# Editing a minibinder against a WbqC family protein

A tryptophan sat between an aspartate and an arginine in a loop of the target, a WbqC family protein from a Saprospiraceae bacterium. The surrounding site, mostly loops, offered a 93-residue minibinder both charged and hydrophobic side chains.

Target sequence: MQEIQFCELSFLPPISFFILLAQESVIIEKHENYQKRSFRNKCIIATSEGPLTLTIPLRKGKHQRQPVTEVTIAYDEPWQNIHLSSITTAYHNAPFFEYYFNKLERIYRNAGDHLFLFNIKLLGEICDLLQLGFPPFTGKYLKDPGGIDWRGIVTPRNYQKIRVPKYNQVFEDRHEYLNNLSIIDLLFCLGPETTRYLKSAKMEFEFDIAGM

Starting binder: SSSFSIDEREDKIFKYTHQFSKENGLSEAQFLRLARYLNYIFAPDEDYDYSQYFGESDDDFENFLSSLFGADNTELISKALELADFFSKLFNQ

In silico complex, binder last:
Amino acid sequence: MQEIQFCELSFLPPISFFILLAQESVIIEKHENYQKRSFRNKCIIATSEGPLTLTIPLRKGKHQRQPVTEVTIAYDEPWQNIHLSSITTAYHNAPFFEYYFNKLERIYRNAGDHLFLFNIKLLGEICDLLQLGFPPFTGKYLKDPGGIDWRGIVTPRNYQKIRVPKYNQVFEDRHEYLNNLSIIDLLFCLGPETTRYLKSAKMEFEFDIAGM
Amino acid sequence: SSSFSIDEREDKIFKYTHQFSKENGLSEAQFLRLARYLNYIFAPDEDYDYSQYFGESDDDFENFLSSLFGADNTELISKALELADFFSKLFNQ
């Protein structure tokens, strides 16, 4: 019997999340407070210059500890157009860009006011494209869940330490291979083969590499 | 050097905690929970509130270890306290 994997809901999550989703029983945390400096409103894509973080700007909450489902998106700046332009510049030459970009763009243009709902729309679309079931949500907040607790483990600071299998990337002739990027890098590069990759992938911690 | 950045501290915490985990046969669940607590102690980020992942009984490390490993596993608890001492010396020296 597979152990339940507890994960936060991330924005265009790293590949490692989708490996768990494809192979394990994942449950999404719905009752936590929002955490800054996390993939909840950030994702990392490839560009010709190396990795780039895309950030959804957020409105200030009235209190320090705000339920993640109550967090709202700031529209003071044209973040949707900035993100879509960055994604287009990065991936327009990827083999499967044209197959998937319009679906992503449609969701971006109808992002709404709430970060959590926008992330649900993105995850739902990606799950449909990958023929993966959408994971259930927690019913209440659990500090010590019984399964494997990934909450707070994979972050923009440490995501590279979870090694995922290599695949051909758009910019492999410009810079070193970029490990564990947003799922959209994998989708644009592998297209229909993405699900097979996810179901056969083995994740490893890179901490055993000599010199660290 | 004792002047590690938060990123450098996180890297070392995950590396040596993973090594500890393999040497002592920790489950993946135990490893991830231990690493997260050690990040809370030794690589605090003012913008990341790890406290929501810990109960009041986890407000000191030995109580956390007793919960994680079982209170009767005193040898493993002692080894994990030594790991924390190692990080204390590594980052605060």
């Amino acid at each position: 019997m597979q152990e339940i994997q507890f994960c936060e809901l991330s924005f265009l999550p790293p590949i490692s999340f989708f490996i768990l989703l494809a192979q394990e029983s994942v449950i999404i945390e719905k009752h936590e407070n929002y955490q800054k400096r996390s993939f909840r409103n950030k994702c990392i894509i490839a560009t010709s210059e190396g990795p780039l973080t895309l950030t959804i700007p957020l409105r200030k909450g009235k209190h320090q500890r705000q339920p993640v489902t109550e967090v709202t998106i700031a529209y003071d700046e044209p973040w949707q157009n900035i993100h879509l332009s960055s994604i287009t510049t990065a991936y327009h030459n990827a083999p499967f860009f044209e197959y998937y970009f319009n679906k992503l763009e449609r969701i971006y243009r109808n992002a709404g006011d709430h970060l959590f709902l926008f992330n649900i729309k993105l995850l739902g679309e990606i799950c449909d494209l990958l023929q993966l079931g959408f994971p259930p949500f927690t019913g209440k907040y659990l500090k010590d869940p019984g399964g494997i607790d990934w909450r707070g483990i994979v972050t923009p600071r440490n995501y590279q330490k979870i090694r995922v299998p290599k695949y051909n990337q758009v910019f492999e002739d410009r810079h070193e291979y970029l490990n564990n990027l947003s799922i959209i890098d994998l989708l644009f590069c592998l297209g229909p083969e993405t699900t097979r990759y996810l179901k056969s992938a083995k994740m490893e911690f890179e901490f055993d590499i000599a010199g660290m | 050097s004792s002047s590690f950045s938060i990123d450098e501290r996180e890297d070392k915490i995950f590396k040596y905690t993973h090594q500890f985990s393999k040497e002592n046969g920790l489950s993946e669940a135990q490893f991830l929970r231990l690493a997260r607590y050690l990040n809370y102690i030794f690589a605090p980020d003012e913008d990341y509130d790890y406290s929501q992942y810990f109960g009041e009984s986890d407000d000191d490390f030995e109580n956390f270890l007793s919960s994680l490993f079982g209170a009767d596993n005193t040898e493993l608890i002692s080894k994990a306290l030594e790991l924390a001492d190692f990080f204390s010396k590594l980052f605060n020296q």

Nothing was measured in a lab: structures and outcomes alike were computed predictions. Each mutant was built on, and compared with, the best design so far, called the incumbent. Edits always refer to binder residues.

## 1. R36→I

Following R36→I, the binder was predicted to bind about as tightly as the incumbent. In helix 2, R36 had formed a salt bridge with target D149 and a hydrogen bond to the R151 backbone, but lay near R151's positive charge. Isoleucine gave these up and packed on target G152 and I153. Binder R33 took over the D149 bridge, perhaps compensating, though it now approached R151 itself.

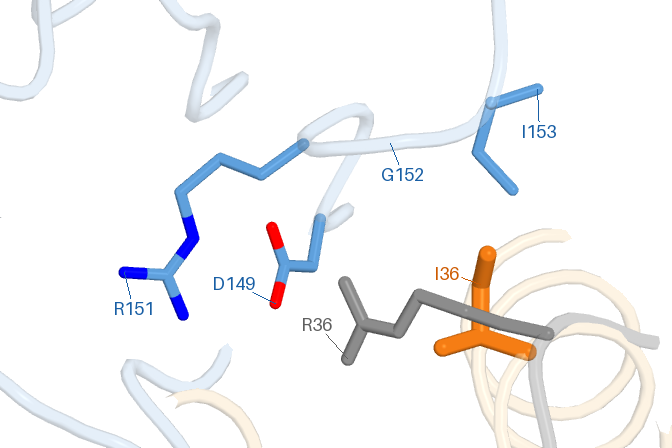
R36→I beside target D149, R151, G152 and I153, with the old side chain gray, the new one orange and target residues blue. Each close-up shows one of several predicted models, with close polar atoms joined by dashes; the text follows the consensus of the predictions, so the two can differ.

## 2. F14→E, Y48→H

Per the model, binding after F14→E and Y48→H moved sharply downward. F14, in helix 1, had packed on target F207, and loop residue Y48 on target Q35 and G152. The mutant could not be placed reliably. Putting a charge against a hydrophobic ring was a plausible cost, but neither edit was isolated.

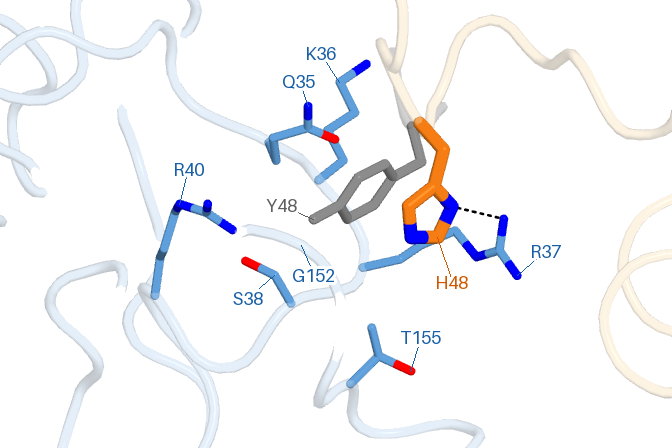
Y48→H with target Q35, K36, R37 and G152.

## 3. K15→Y

Under K15→Y, predicted binding was essentially unaffected. The helix 1 lysine had lain against target F207; tyrosine kept that contact and reached M212. A ring suited these hydrophobic neighbours but brought no clear gain, so the edit was dropped.

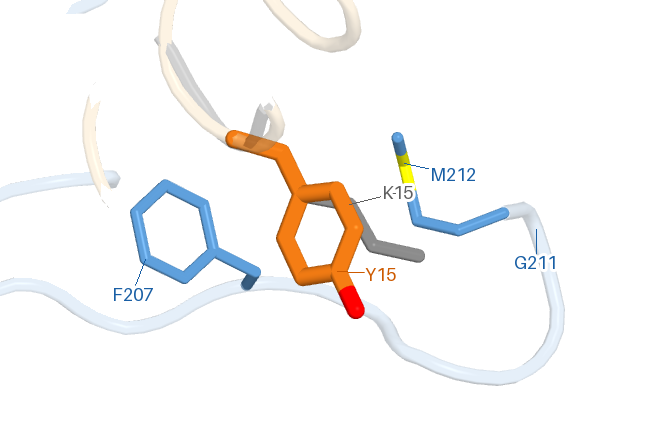
K15→Y near target F207, G211 and M212.

## 4. Q52→D, Y53→F, N73→D

Carrying Q52→D, Y53→F and N73→D, the modelled complex appeared less stable than the incumbent's. In the binder's loop, D52 traded a hydrogen bond to the target's N33 backbone for a salt bridge with R65. F53 still packed on target R151 but, lacking a hydroxyl, lost the bonds to E32 and R40. Position 73 made no lasting contact either way. The lost hydrogen bonds may have outweighed the new bridge.

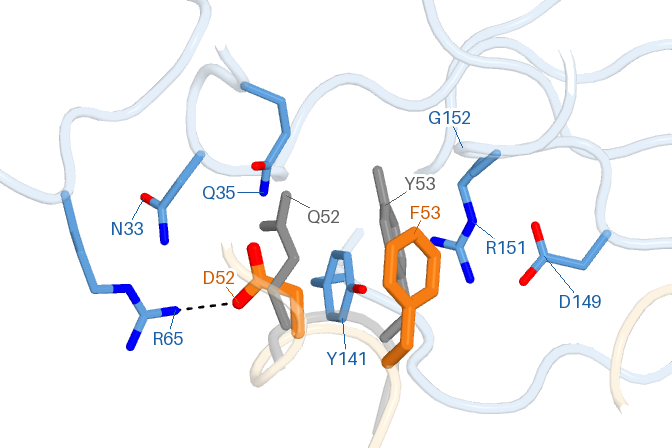
Q52→D and Y53→F with target N33, R65, Y141 and R151.

## 5. K15→P, F31→M, Y50→F

The predicted consequence of K15→P, F31→M and Y50→F was greatly weakened binding. K15 had rested on target F207, helix 2's F31 on F205, and loop residue Y50 had only grazed G152. No trustworthy binding arrangement emerged. Proline, which lacks a backbone NH, may have disrupted helix 1, although the other edits could have contributed.

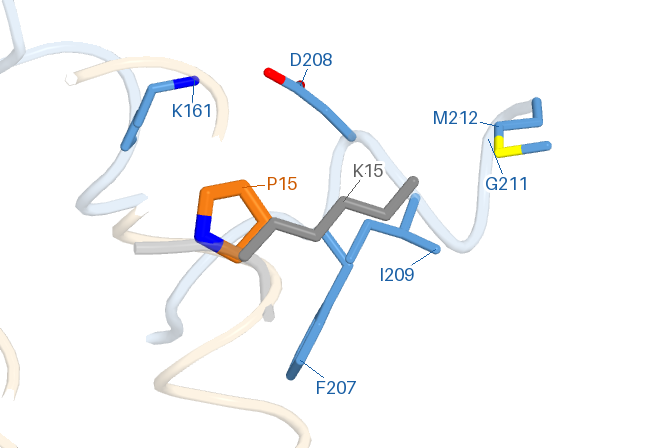
K15→P near target F207, D208, I209 and M212.

## 6. R36→K

Following R36→K, the binder was expected to bind far more tightly. Lysine kept the salt bridge to target D149, the hydrogen bond to the R151 backbone and the packing on I153, without arginine's close approach to R151's charge. Relief of repulsion was the likely explanation: isoleucine had also removed that charge, but sacrificed the polar bonds. Although binder Y53 lost its bond to target E32, this mutant became the incumbent.

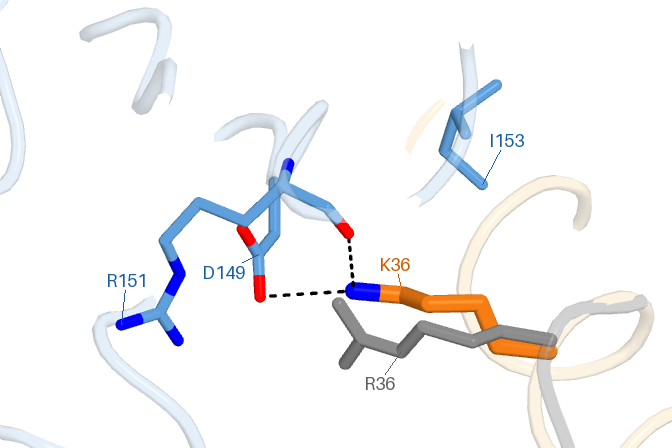
R36→K beside target D149, R151 and I153.

## 7. E10→Q, K15→W, A29→M

In the model, E10→Q, K15→W and A29→M sent binding steeply downward. In helix 1, E10 had paired with target R157 and K15 had contacted F207; helix 2's A29 had sat against I148. The mutant's position on the target was too uncertain to interpret. Lost charge or added bulk could have been responsible.

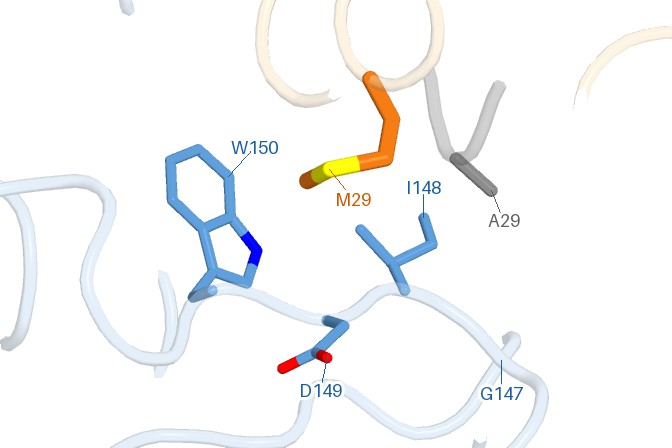
A29→M with target G147, I148, D149 and W150.

## 8. H18→M, D45→W

Under H18→M and D45→W, predicted binding was much worse. H18, in helix 1, had touched target F205 and F207; methionine reached only F205. In the loop, tryptophan replaced D45's salt bridge to target R157 with packing on R37 and R157, while binder D47, Y48 and Y53 lost packing contacts. A bulky ring may have suited these arginines poorly and unsettled the loop.

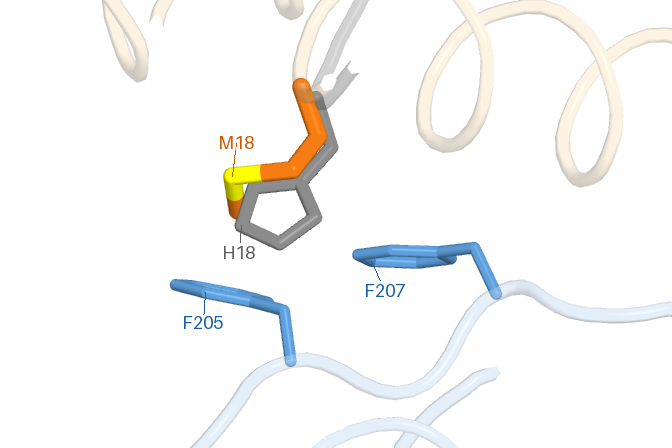
H18→M beside target F205 and F207.

## 9. D7→E, E28→Y, D49→E

Carrying D7→E, E28→Y and D49→E, the computed complex looked less stable. Helix 1's D7 had formed a salt bridge with target R157, which the longer glutamate merely brushed. In helix 2, position 28 shifted from target I148 to W150 and F205. Loop residue E49 preserved the bonds to target Q35 and R65. The lost bridge was a reasonable suspect, suggesting that length mattered as well as charge.

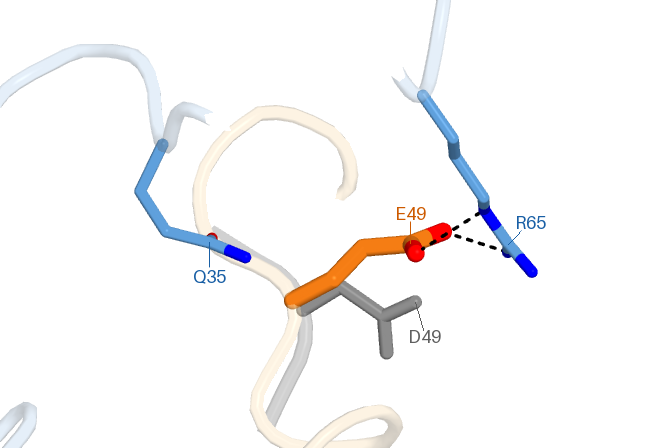
D49→E with target Q35 and R65.

## 10. K12→Y, K15→Y, Y48→F

The modelled consequence of K12→Y, K15→Y and Y48→F was strengthened binding. K12 had made no persistent contact, whereas Y12 packed on target I209 and M212. Y15 extended from target F207 to D208 and I209, and binder Y16 also reached I209. F48 kept the packing on target Q35 and G152. Broader hydrophobic coverage by helix 1 probably helped, though K15→Y alone had been neutral earlier. All three edits entered the incumbent.

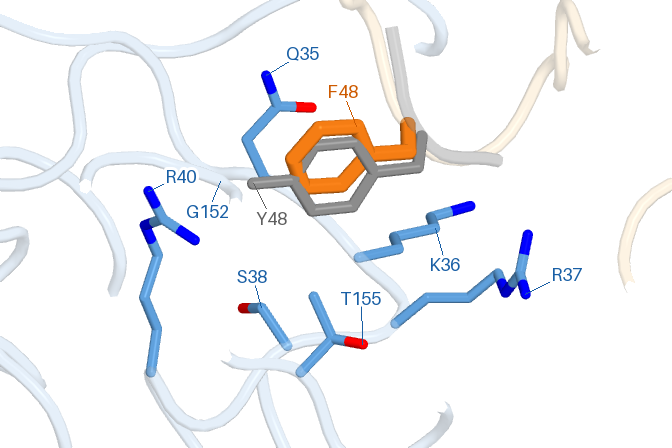
Y48→F with target Q35, K36, R37 and G152.

## 11. Y40→W

Following Y40→W, the binder was predicted to hold the target about as tightly as before. Neither ring at this helix 2 position stayed in contact with the target, so the extra bulk apparently had nothing to grip. The incumbent stood.

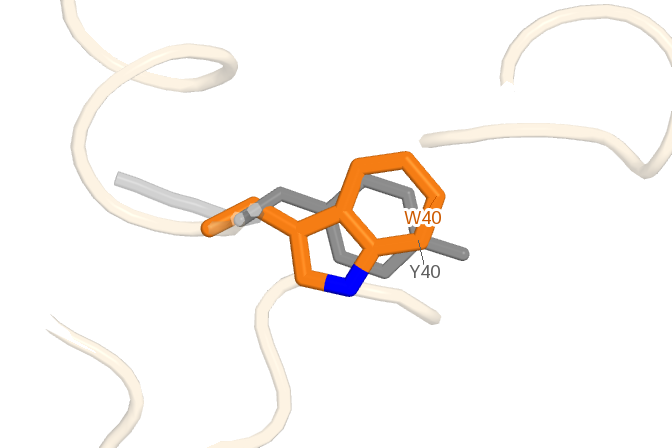
Y40→W, with no target residue close enough to be drawn.

## 12. H18→L

Per the model, binding after H18→L moved neither up nor down appreciably. Like histidine, leucine packed on target F205 and F207, suggesting that this contact did not require a ring. Nearby packing shifted, and the incumbent kept H18.

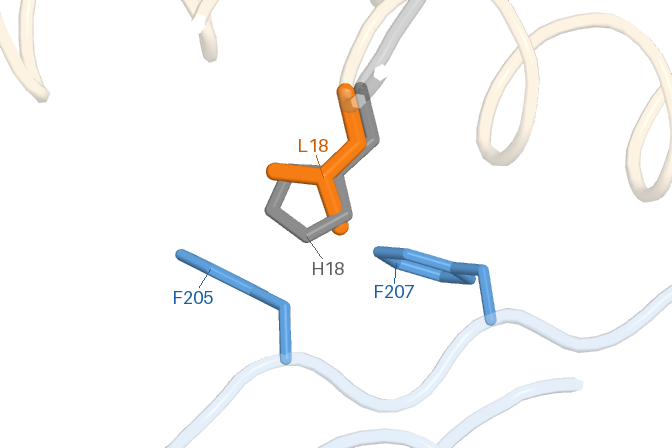
H18→L beside target F205 and F207.

## 13. Y12→H, A29→S, Y53→F

Under Y12→H, A29→S and Y53→F, computed binding was worse. H12 still touched target I209 and M212, and F53 still lay on R151. S29 stayed against target I148 and added a hydrogen bond to the G147 backbone. These contacts did not explain the decline.

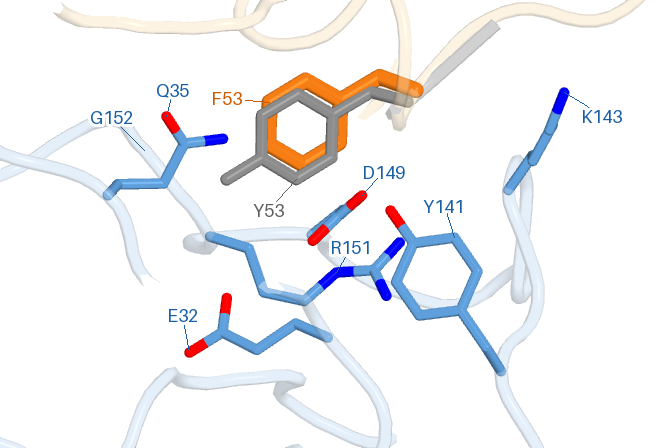
Y53→F near target E32, Y141, D149 and R151.

## 14. E28→K, A35→L

Carrying E28→K and A35→L, both in helix 2, the predicted complex appeared more stable. K28 retained glutamate's packing on target I148 and F205 and added W150, plausibly because lysine's longer hydrocarbon stem suited these hydrophobic residues. L35 lightly touched target I153, where alanine had made no regular contact. Both edits joined the incumbent, their separate contributions unknown.

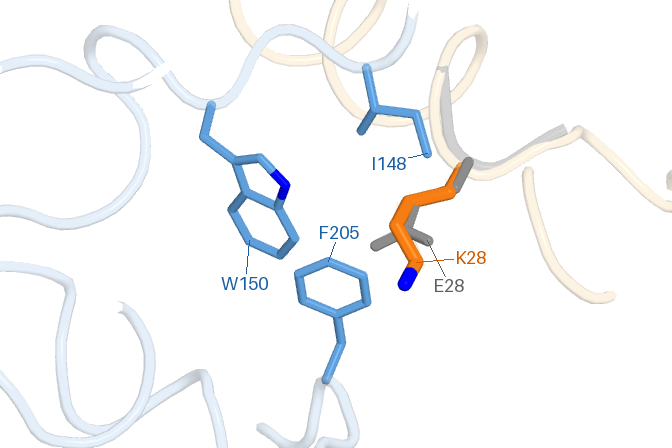
E28→K with target I148, W150 and F205.

## 15. K28→R, F54→N

The expected consequence of K28→R and F54→N was weakened binding. Arginine kept the packing on target I148 and W150 but lost F205. In the loop, F54 had bonded to target K143 through its backbone; asparagine hydrogen-bonded to and packed on that same residue. Losing F205 or the binder's own aromatic ring may have been the cost.

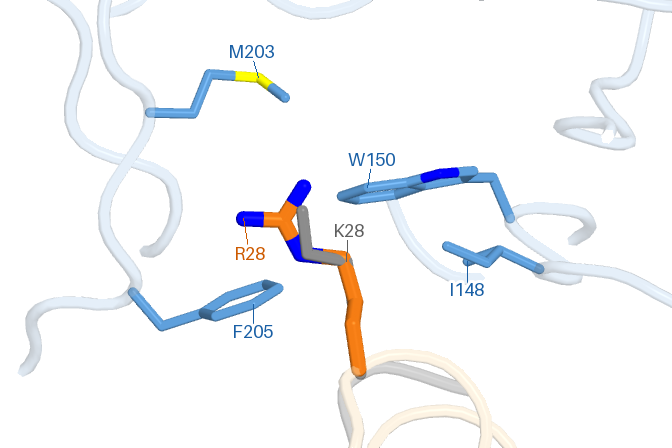
K28→R near target I148, W150, M203 and F205.

## 16. E46→R, Y53→E

Following E46→R and Y53→E, both in the loop, the binder was predicted to bind far less tightly. R46 lost the backbone hydrogen bond to target Q64. E53 abandoned tyrosine's packing on target R151 and brought a negative charge near D149. Repulsion and lost packing probably contributed.

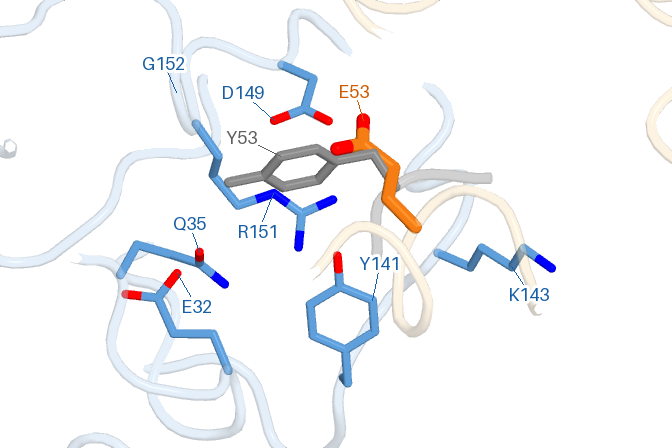
Y53→E near target E32, K143, D149 and R151.

## The resulting design

Mutant 14 was the best overall, predicted to bind far better than the start, with a confidently modelled interface. It carried K12→Y, K15→Y, E28→K, A35→L, R36→K and Y48→F.

Final binder: SSSFSIDEREDYIFYYTHQFSKENGLSKAQFLRLLKYLNYIFAPDEDFDYSQYFGESDDDFENFLSSLFGADNTELISKALELADFFSKLFNQ

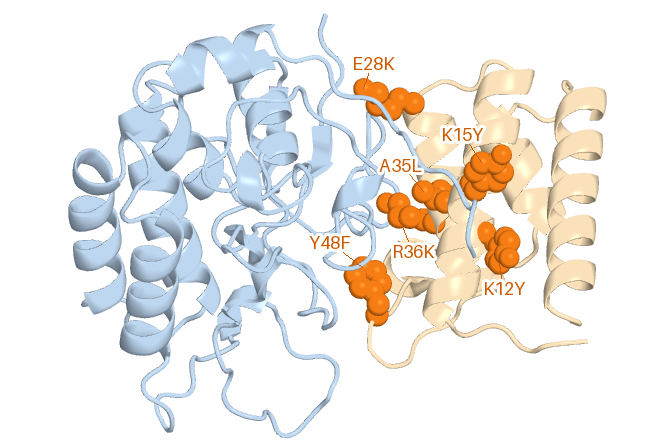
The whole final complex, with the target pale blue, the binder pale orange and side chains differing from the start as orange spheres.

## What this target wants

The predictions most clearly favored lysine at binder position 36, pairing with target D149 without crowding R151's charge. Support for most other preferences came from combined edits or modelled contacts and was less certain.

Along helix 1, the predictions favored aromatics at 12, 14 and 15 over target F205, F207, I209 and M212, with histidine or leucine at 18. In helix 2, K28, A29, F31 and L32 covered target I148, W150, I153 and F205. Acidic binder residues D7, E10, D11, D45 and D49 complemented the target's R37, R65, R157 and K161. In the loop, the favored design held phenylalanine at 48 against target Q35 and G152, and tyrosine at 53 against R151.

The predictions argued against proline within helix 1, an acid at 14 or 53, a longer acid at 7 and a bulky ring at 45, though each was tested only alongside other edits. Enlarging position 40, away from the target, brought no predicted benefit.